# Antibody recognition of a bacterial tail assembly chaperone

Target, a bacterial tail assembly chaperone: MGLLTKDAILAAEDKKFEDVDVPEWGGSVRVRMMSASERDQWENETYGTGQVNTVDFRARFVALCAIDEAGNLLFTPDDIDALGSKSAAAVQRVFNAAQKLNALSAKDIQELEKNSGAAPSGGSSSNSPGDSASPTPT

Starting antibody Fv, with heavy (HC) and light (LC) chains each numbered sequentially: VH: EVQLVESGGGLVQPGGSLRLSCAASGFTFSSYNYHWVRQAPGKGLEWVAYINRFLGITSYADSVKGRFTISADTSKNTAYLQMNSLRAEDTAVYYCARDSGNPIFPTGPAYWGQGTLVTVSS VL: DIQMTQSPSSLSASVGDRVTITCRASQSISNYLAWYQQKPGKAPKLLIYSASSLQSGVPSRFSGSRSGTDFTLTISSLQPEDFATYYCQQFYRGILTFGQGTKVEIK

This is the structural model for those sequences.
Amino acid sequence: MGLLTKDAILAAEDKKFEDVDVPEWGGSVRVRMMSASERDQWENETYGTGQVNTVDFRARFVALCAIDEAGNLLFTPDDIDALGSKSAAAVQRVFNAAQKLNALSAKDIQELEKNSGAAPSGGSSSNSPGDSASPTPT
Amino acid sequence: EVQLVESGGGLVQPGGSLRLSCAASGFTFSSYNYHWVRQAPGKGLEWVAYINRFLGITSYADSVKGRFTISADTSKNTAYLQMNSLRAEDTAVYYCARDSGNPIFPTGPAYWGQGTLVTVSS
Amino acid sequence: DIQMTQSPSSLSASVGDRVTITCRASQSISNYLAWYQQKPGKAPKLLIYSASSLQSGVPSRFSGSRSGTDFTLTISSLQPEDFATYYCQQFYRGILTFGQGTKVEIK
């Protein structure tokens, strides 16, 4: 309850993870909390002026947060298409947990959906003009 | 050993097109993000394009936006720059570079190829 | 666009000198700044990333610092191999901009 010292703050282990039950896959997926620095970098990329490919944006965020027992990322960029082909309900379940753990606001979600037009979530590819082998900014 | 080898440069007329390739070896291609940076003869560095495959982001300098397209093909361990509607001011040595950051959070070009010359002249 | 004003454009120095090169950003860019060295006919080499972090394999005589929007590269004791052109680079919000460069020449 008292005021923390610098040393106590820096020594505290405060990055959490959550194991998300995914019945569709017959097990659990561990999702991580990003560090303050990682969150700043994610915002720097997501809110920047670059073109965001919104195809499989839920799968991309799941891949950002899903870890193994050693704390290493479970997926690589090569896995995102395959992950996006999985059950929408299963992917949404993991996404919801990762979103909550990382305190994504409604504005953060809108930024992830930017450039998909009115395209819904749920595993459909974004057919932005650059959705071929050479994505083009929209 | 980390290697990036650019190819596809050459002489082209204004309004023409070229595709540059950046063949990568000595590391896991999909674990990194990529830049193209150019340098006109006797001039400073000018960033051209960036791709983040993990977050699905591409970004371009205003001078090339709408004309150039960065892409990557993991099956070939190669990044590309498609250059359309070329102009004389696009004449430069084009460098491919691997970002030093992890696949999610870039920090800027770190490991550079030796460059390929593009000359746009009538 | 964020503009990076690099100064000086050139300088002359002797081996053993302390050399300081400055970049000013036109707006806050947090610590998203890097420093590069380039020798004639060669690709650039990353020295400093995230304003002050030394790249692996770069000698400890190189250091970077930040004060607000002012960034500084310091070479504590100039060596013969340090005569080159130096560039700062910002990478804030998906746009990357290089400074115009500083040529460090032998006096």

All structures and binding effects here are computed predictions, not measurements.

## Round 1: HC tyrosine 50 to asparagine, arginine 53 to asparagine and glycine 56 to serine

Together, these CDR-H2 swaps probably impair binding. HC Asn50 gives up the tyrosine's hydrogen bond and packing with target Glu45, while HC Asn53 loses the arginine's salt bridge to target Asp78 and packing on Pro77. New bonds, including one from HC Ser56 to target Asn53, apparently do not compensate. The starting design remains the incumbent.

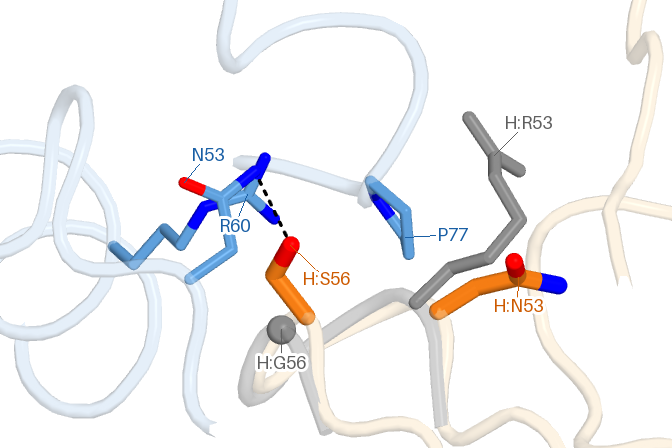
HC glycine 56 to serine and arginine 53 to asparagine near target Asn53, Arg60 and Pro77, with old side chains gray, new ones orange and target residues blue. In every panel, a dashed line is a polar contact in that particular model; the text counts only contacts that most of the models share.

## Round 2: HC arginine 53 to lysine, HC phenylalanine 105 to tryptophan and LC glycine 94 to alanine

Following these swaps, the modelled complex shows impaired binding. HC Lys53 keeps the positive charge but not the salt bridge, and only grazes target Arg60. In CDR-H3, HC Trp105 trades target Trp42 for Ser37, while LC Ala94 stays peripheral. Either HC swap could be responsible, and the incumbent stands.

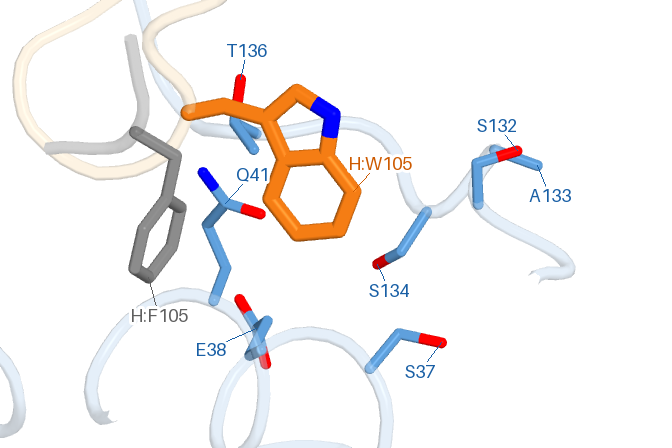
HC phenylalanine 105 to tryptophan near target Ser37, Glu38 and Gln41.

## Round 3: HC serine 30 to aspartate, arginine 53 to threonine and leucine 55 to asparagine

With the incumbent as the baseline, these swaps sharply lower predicted affinity. No reliable pose emerges, so only the old contacts offer clues. HC Ser30 in CDR-H1 and HC Arg53 both engage target Asp78, and the swaps may replace that attraction with repulsion. The leucine that packs on target Glu45 also disappears.

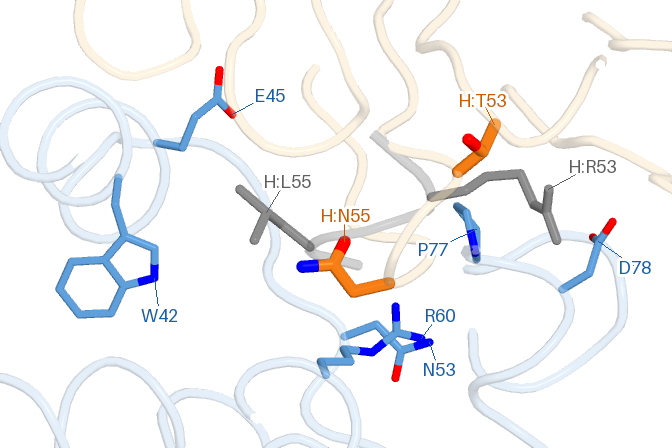
HC leucine 55 to asparagine and arginine 53 to threonine, overlaid on the incumbent's pose near target Glu45, Arg60 and Asp78.

## Round 4: HC isoleucine 57 to threonine

Introduced into the incumbent, this swap severely impairs predicted binding. The CDR-H2 isoleucine packs on target Glu45 and Val52, whereas the variant cannot be placed with confidence. Threonine keeps the branching but is smaller and polar, suggesting that nonpolar surface matters here.

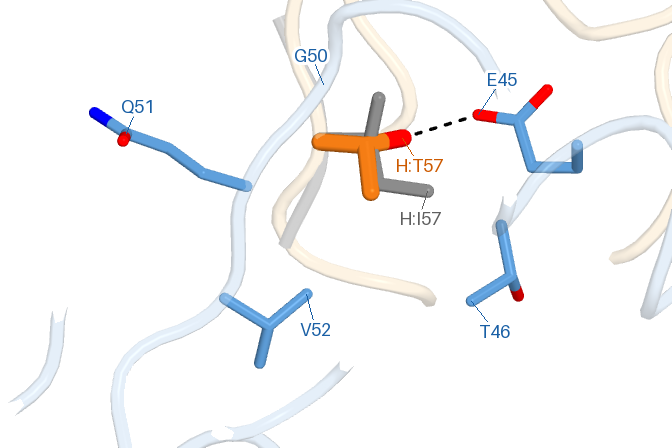
HC isoleucine 57 to threonine near target Glu45 and Val52.

## Round 5: HC phenylalanine 105 to tyrosine

This swap probably impairs binding greatly. The phenylalanine lies against the target helix bearing Glu38, Gln41 and Trp42, and with tyrosine the pose becomes uncertain. The added hydroxyl may be hard to accommodate there.

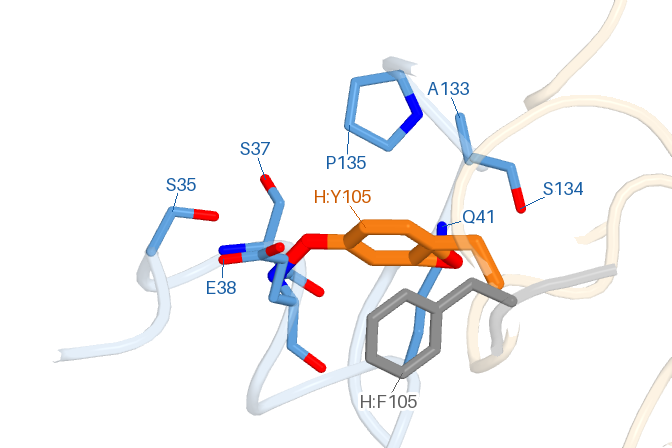
HC phenylalanine 105 to tyrosine near target Glu38 and Gln41.

## Round 6: LC arginine 93 to asparagine

Following this CDR-L3 swap, the complex shows weaker predicted binding. The arginine packs on target Gly48, and its backbone bonds to Asn44 and Thr49. Asparagine yields no dependable pose, perhaps because it lacks the reach to support this arrangement.

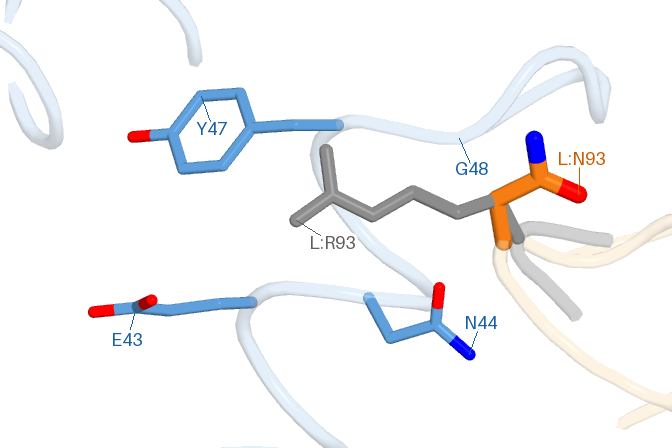
LC arginine 93 to asparagine near target Asn44, Tyr47 and Gly48.

## Round 7: HC phenylalanine 105 to aspartate

Relative to the incumbent, this swap lowers expected affinity steeply. Again the placement is unreliable. Aspartate removes the ring that lies against target Trp42 and would bring negative charge near Glu38, both plausible penalties. The starting design is still the incumbent.

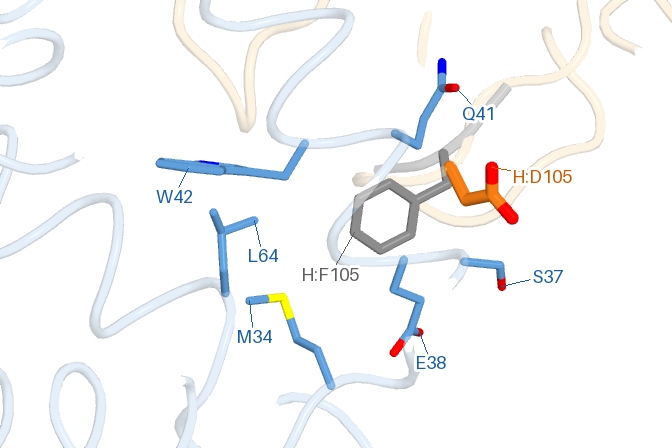
HC phenylalanine 105 to aspartate near target Glu38, Gln41 and Trp42.

## Round 8: LC tyrosine 32 to phenylalanine

Placed in the incumbent, this CDR-L1 swap boosts predicted binding. The tyrosine packs on target Asn44, and phenylalanine extends that contact to Gln41. HC Phe105 also reaches target Leu64, and the LC Phe91 backbone bonds to target Asn44. Shedding the hydroxyl may let the ring settle against the helix. This variant becomes the incumbent.

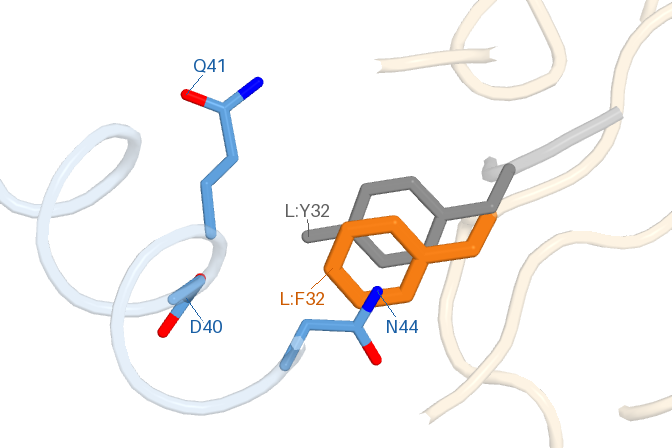
LC tyrosine 32 to phenylalanine near target Asp40, Gln41 and Asn44.

## Round 9: HC phenylalanine 54 to tryptophan, HC proline 106 to threonine and LC phenylalanine 91 to asparagine

These swaps probably improve binding. In CDR-H2, HC Trp54 keeps the phenylalanine's contacts with target Leu64, Leu73, Thr76 and Pro77 and adds Phe75, though it loses Ala63 and a backbone bond to Arg60. A broad ring plausibly suits this largely nonpolar patch.

In CDR-H3, HC Thr106 replaces packing on target Glu45 with a backbone hydrogen bond, which proline cannot donate. LC Asn91 preserves the backbone bond to target Asn44, and HC Asn102 gains a bond to target Glu38. Credit cannot be divided, and all three swaps enter the incumbent.

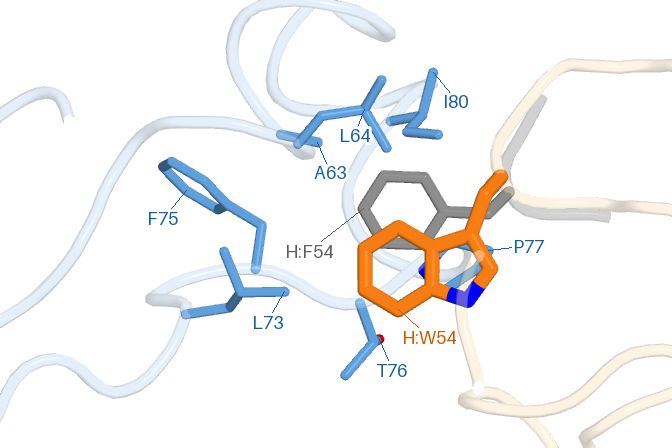
HC phenylalanine 54 to tryptophan near target Leu64, Leu73, Phe75 and Pro77.

## Round 10: LC arginine 93 to leucine

Following this swap, the computed complex shows impaired binding. Leucine keeps the backbone bond to target Asn44 and packing on Gly48, but loses the bonds to the Glu43 and Thr49 backbones and the contact with Tyr47. As with asparagine, a shorter side chain seems unable to replace arginine's reach and polar tip. Arginine stays.

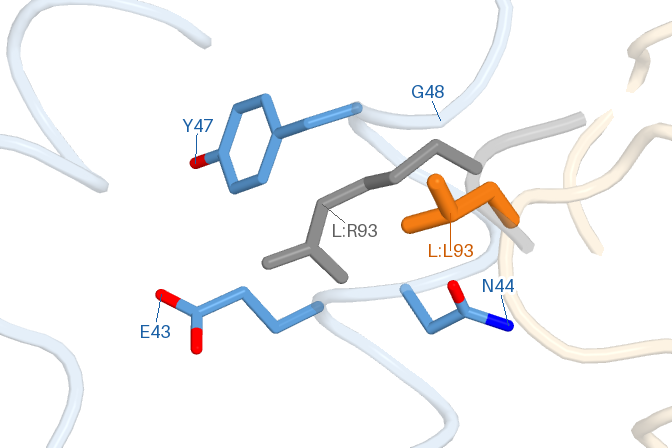
LC arginine 93 to leucine near target Glu43, Asn44, Tyr47 and Gly48.

## Round 11: HC serine 31 to leucine, tyrosine 34 to methionine and serine 100 to glycine

Against the incumbent, these swaps raise predicted affinity. In CDR-H1, HC Ser31 only brushes target Thr76 and Pro77, whereas the larger leucine packs on Thr76. Framework HC Tyr60 also gains contact with target Gln51. HC positions 34 (CDR-H1) and 100 (CDR-H3) make no lasting target contact before or after, so any contribution is presumably indirect. All three swaps are carried forward.

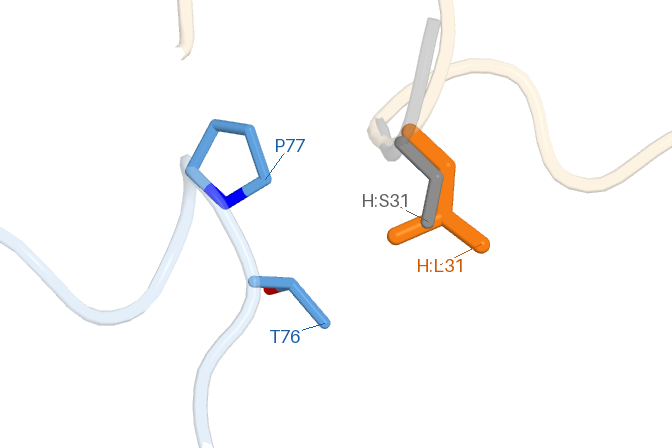
HC serine 31 to leucine near target Thr76 and Pro77.

## Round 12: HC serine 59 to methionine, HC phenylalanine 105 to histidine and LC tyrosine 92 to histidine

Made in the incumbent, these swaps greatly weaken predicted binding. HC Met59 in CDR-H2 adds packing on target Thr49 and Gln51, and LC His92 stays marginal. However, HC His105 loses target Glu38, and HC Gly56 loses its backbone pairing with target Asn53. The more polar ring is a suspect, given rounds 5 and 7, but its effect is not isolated.

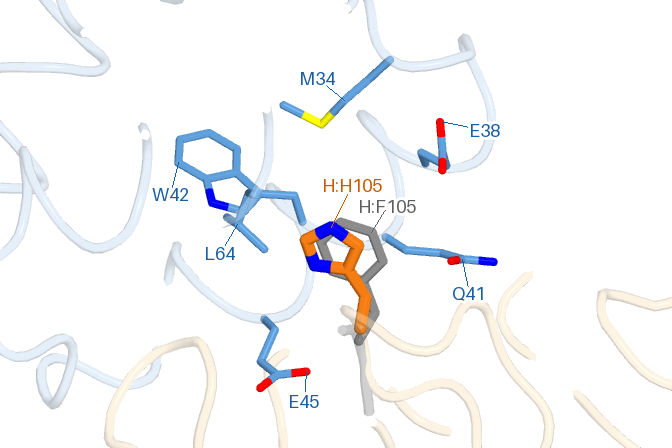
HC phenylalanine 105 to histidine near target Glu38, Gln41 and Trp42.

## Round 13: HC leucine 55 to valine, HC phenylalanine 105 to tyrosine and LC phenylalanine 32 to leucine

These swaps probably impair binding severely. HC Val55 gains a backbone bond to target Asn53 but no longer reaches Leu64. HC Tyr105 exchanges target Trp42 for Glu45, and LC Leu32 loses the ring's contacts with target Gln41 and Asn44. Tyrosine alone is costly in round 5, so the other swaps' shares are unclear.

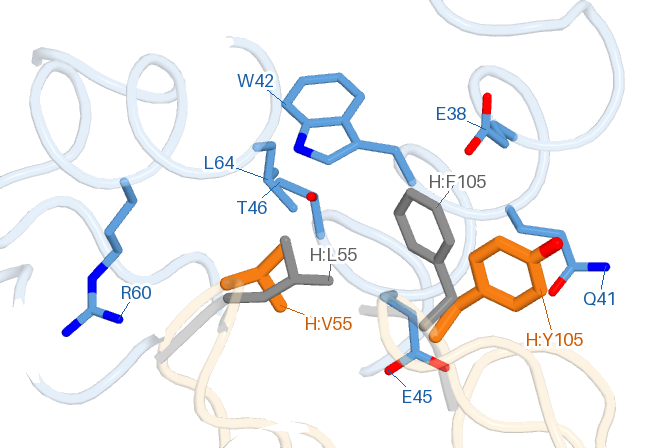
HC phenylalanine 105 to tyrosine and leucine 55 to valine near target Trp42, Glu45 and Leu64.

## Round 14: HC isoleucine 104 to arginine, LC phenylalanine 32 to tryptophan and LC arginine 93 to valine

Following these swaps, the modelled complex binds less well. In CDR-H3, HC Arg104 keeps the packing on target Leu64 and Leu73 and forms a salt bridge with Glu38, but approaches the like-charged Arg32. LC Trp32 loses target Asn44, and LC Val93 merely skims target Gly48 and Thr49. Losing the LC arginine probably contributes, as in rounds 6 and 10.

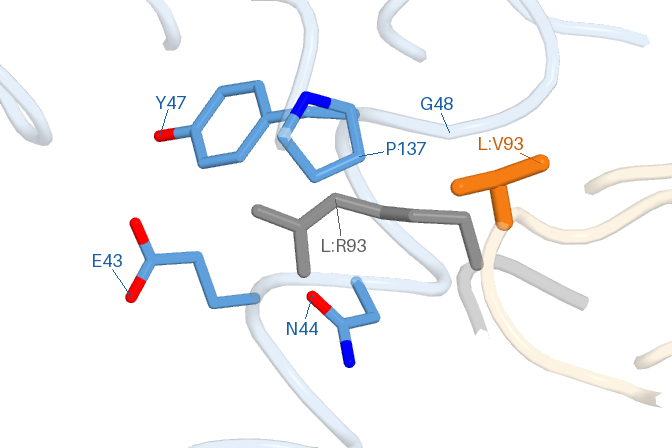
LC arginine 93 to valine near target Asn44, Tyr47 and Gly48.

## Round 15: HC isoleucine 57 to phenylalanine

With the incumbent as the baseline, this swap lowers predicted affinity. The ring still packs on target Glu45 but exchanges Gly50 for Gln51, and neighboring HC Gly56 loses its backbone pairing with target Asn53. Alongside the threonine result, this suggests that the site needs the right shape as well as nonpolar character.

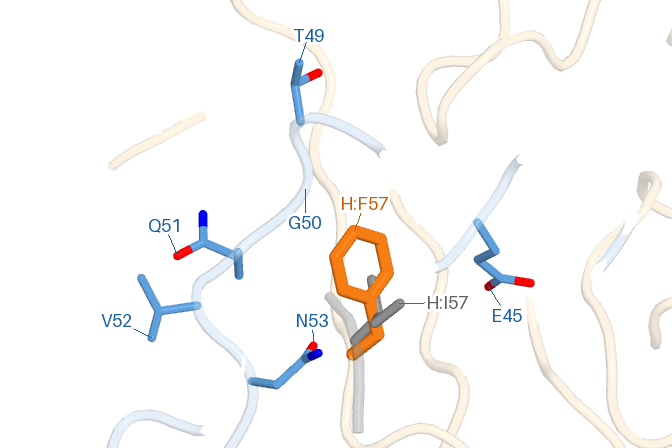
HC isoleucine 57 to phenylalanine near target Glu45, Gly50, Gln51 and Asn53.

## What the target wants

The best design combines the swaps of rounds 8, 9 and 11 and is predicted to bind far better than the start, in a confidently modelled pose.

Final sequence: VH: EVQLVESGGGLVQPGGSLRLSCAASGFTFSLYNMHWVRQAPGKGLEWVAYINRWLGITSYADSVKGRFTISADTSKNTAYLQMNSLRAEDTAVYYCARDGGNPIFTTGPAYWGQGTLVTVSS VL: DIQMTQSPSSLSASVGDRVTITCRASQSISNFLAWYQQKPGKAPKLLIYSASSLQSGVPSRFSGSRSGTDFTLTISSLQPEDFATYYCQQNYRGILTFGQGTKVEIK

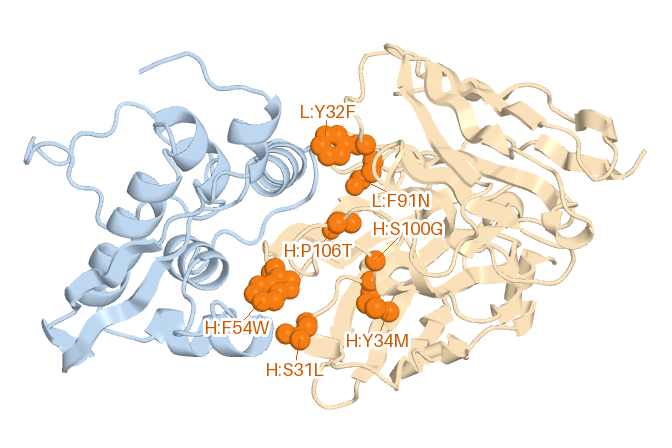
The final complex, with the target pale blue, the binder pale orange and changed side chains as orange spheres.

The predictions favor nonpolar cover for target Leu64, Leu73, Thr76 and Pro77, supplied by HC Trp54, Leu55, Ile104 and Leu31. On the target helix spanning Glu38 to Glu45, they favor plain phenyl rings at HC 105 and LC 32, with hydrogen bond donors nearby. HC Tyr50, Asn52 and Thr106 bond to target Glu45, and HC Asn102 to target Glu38.

Along the adjoining target loop, they favor the long, charged LC Arg93 and the branched, nonpolar HC Ile57, flanked by HC Gly56 and Thr58 pairing with the target backbone. HC Arg53 also appears worth keeping, although it is only replaced in combinations and its salt bridge is absent from the final model.

The predictions disfavor polar or charged replacements at HC 105, shorter side chains at LC 93, and threonine or phenylalanine at HC 57. Evidence from grouped swaps also cautions against negative charge near target Asp78 and against gaining a contact at the expense of established ones.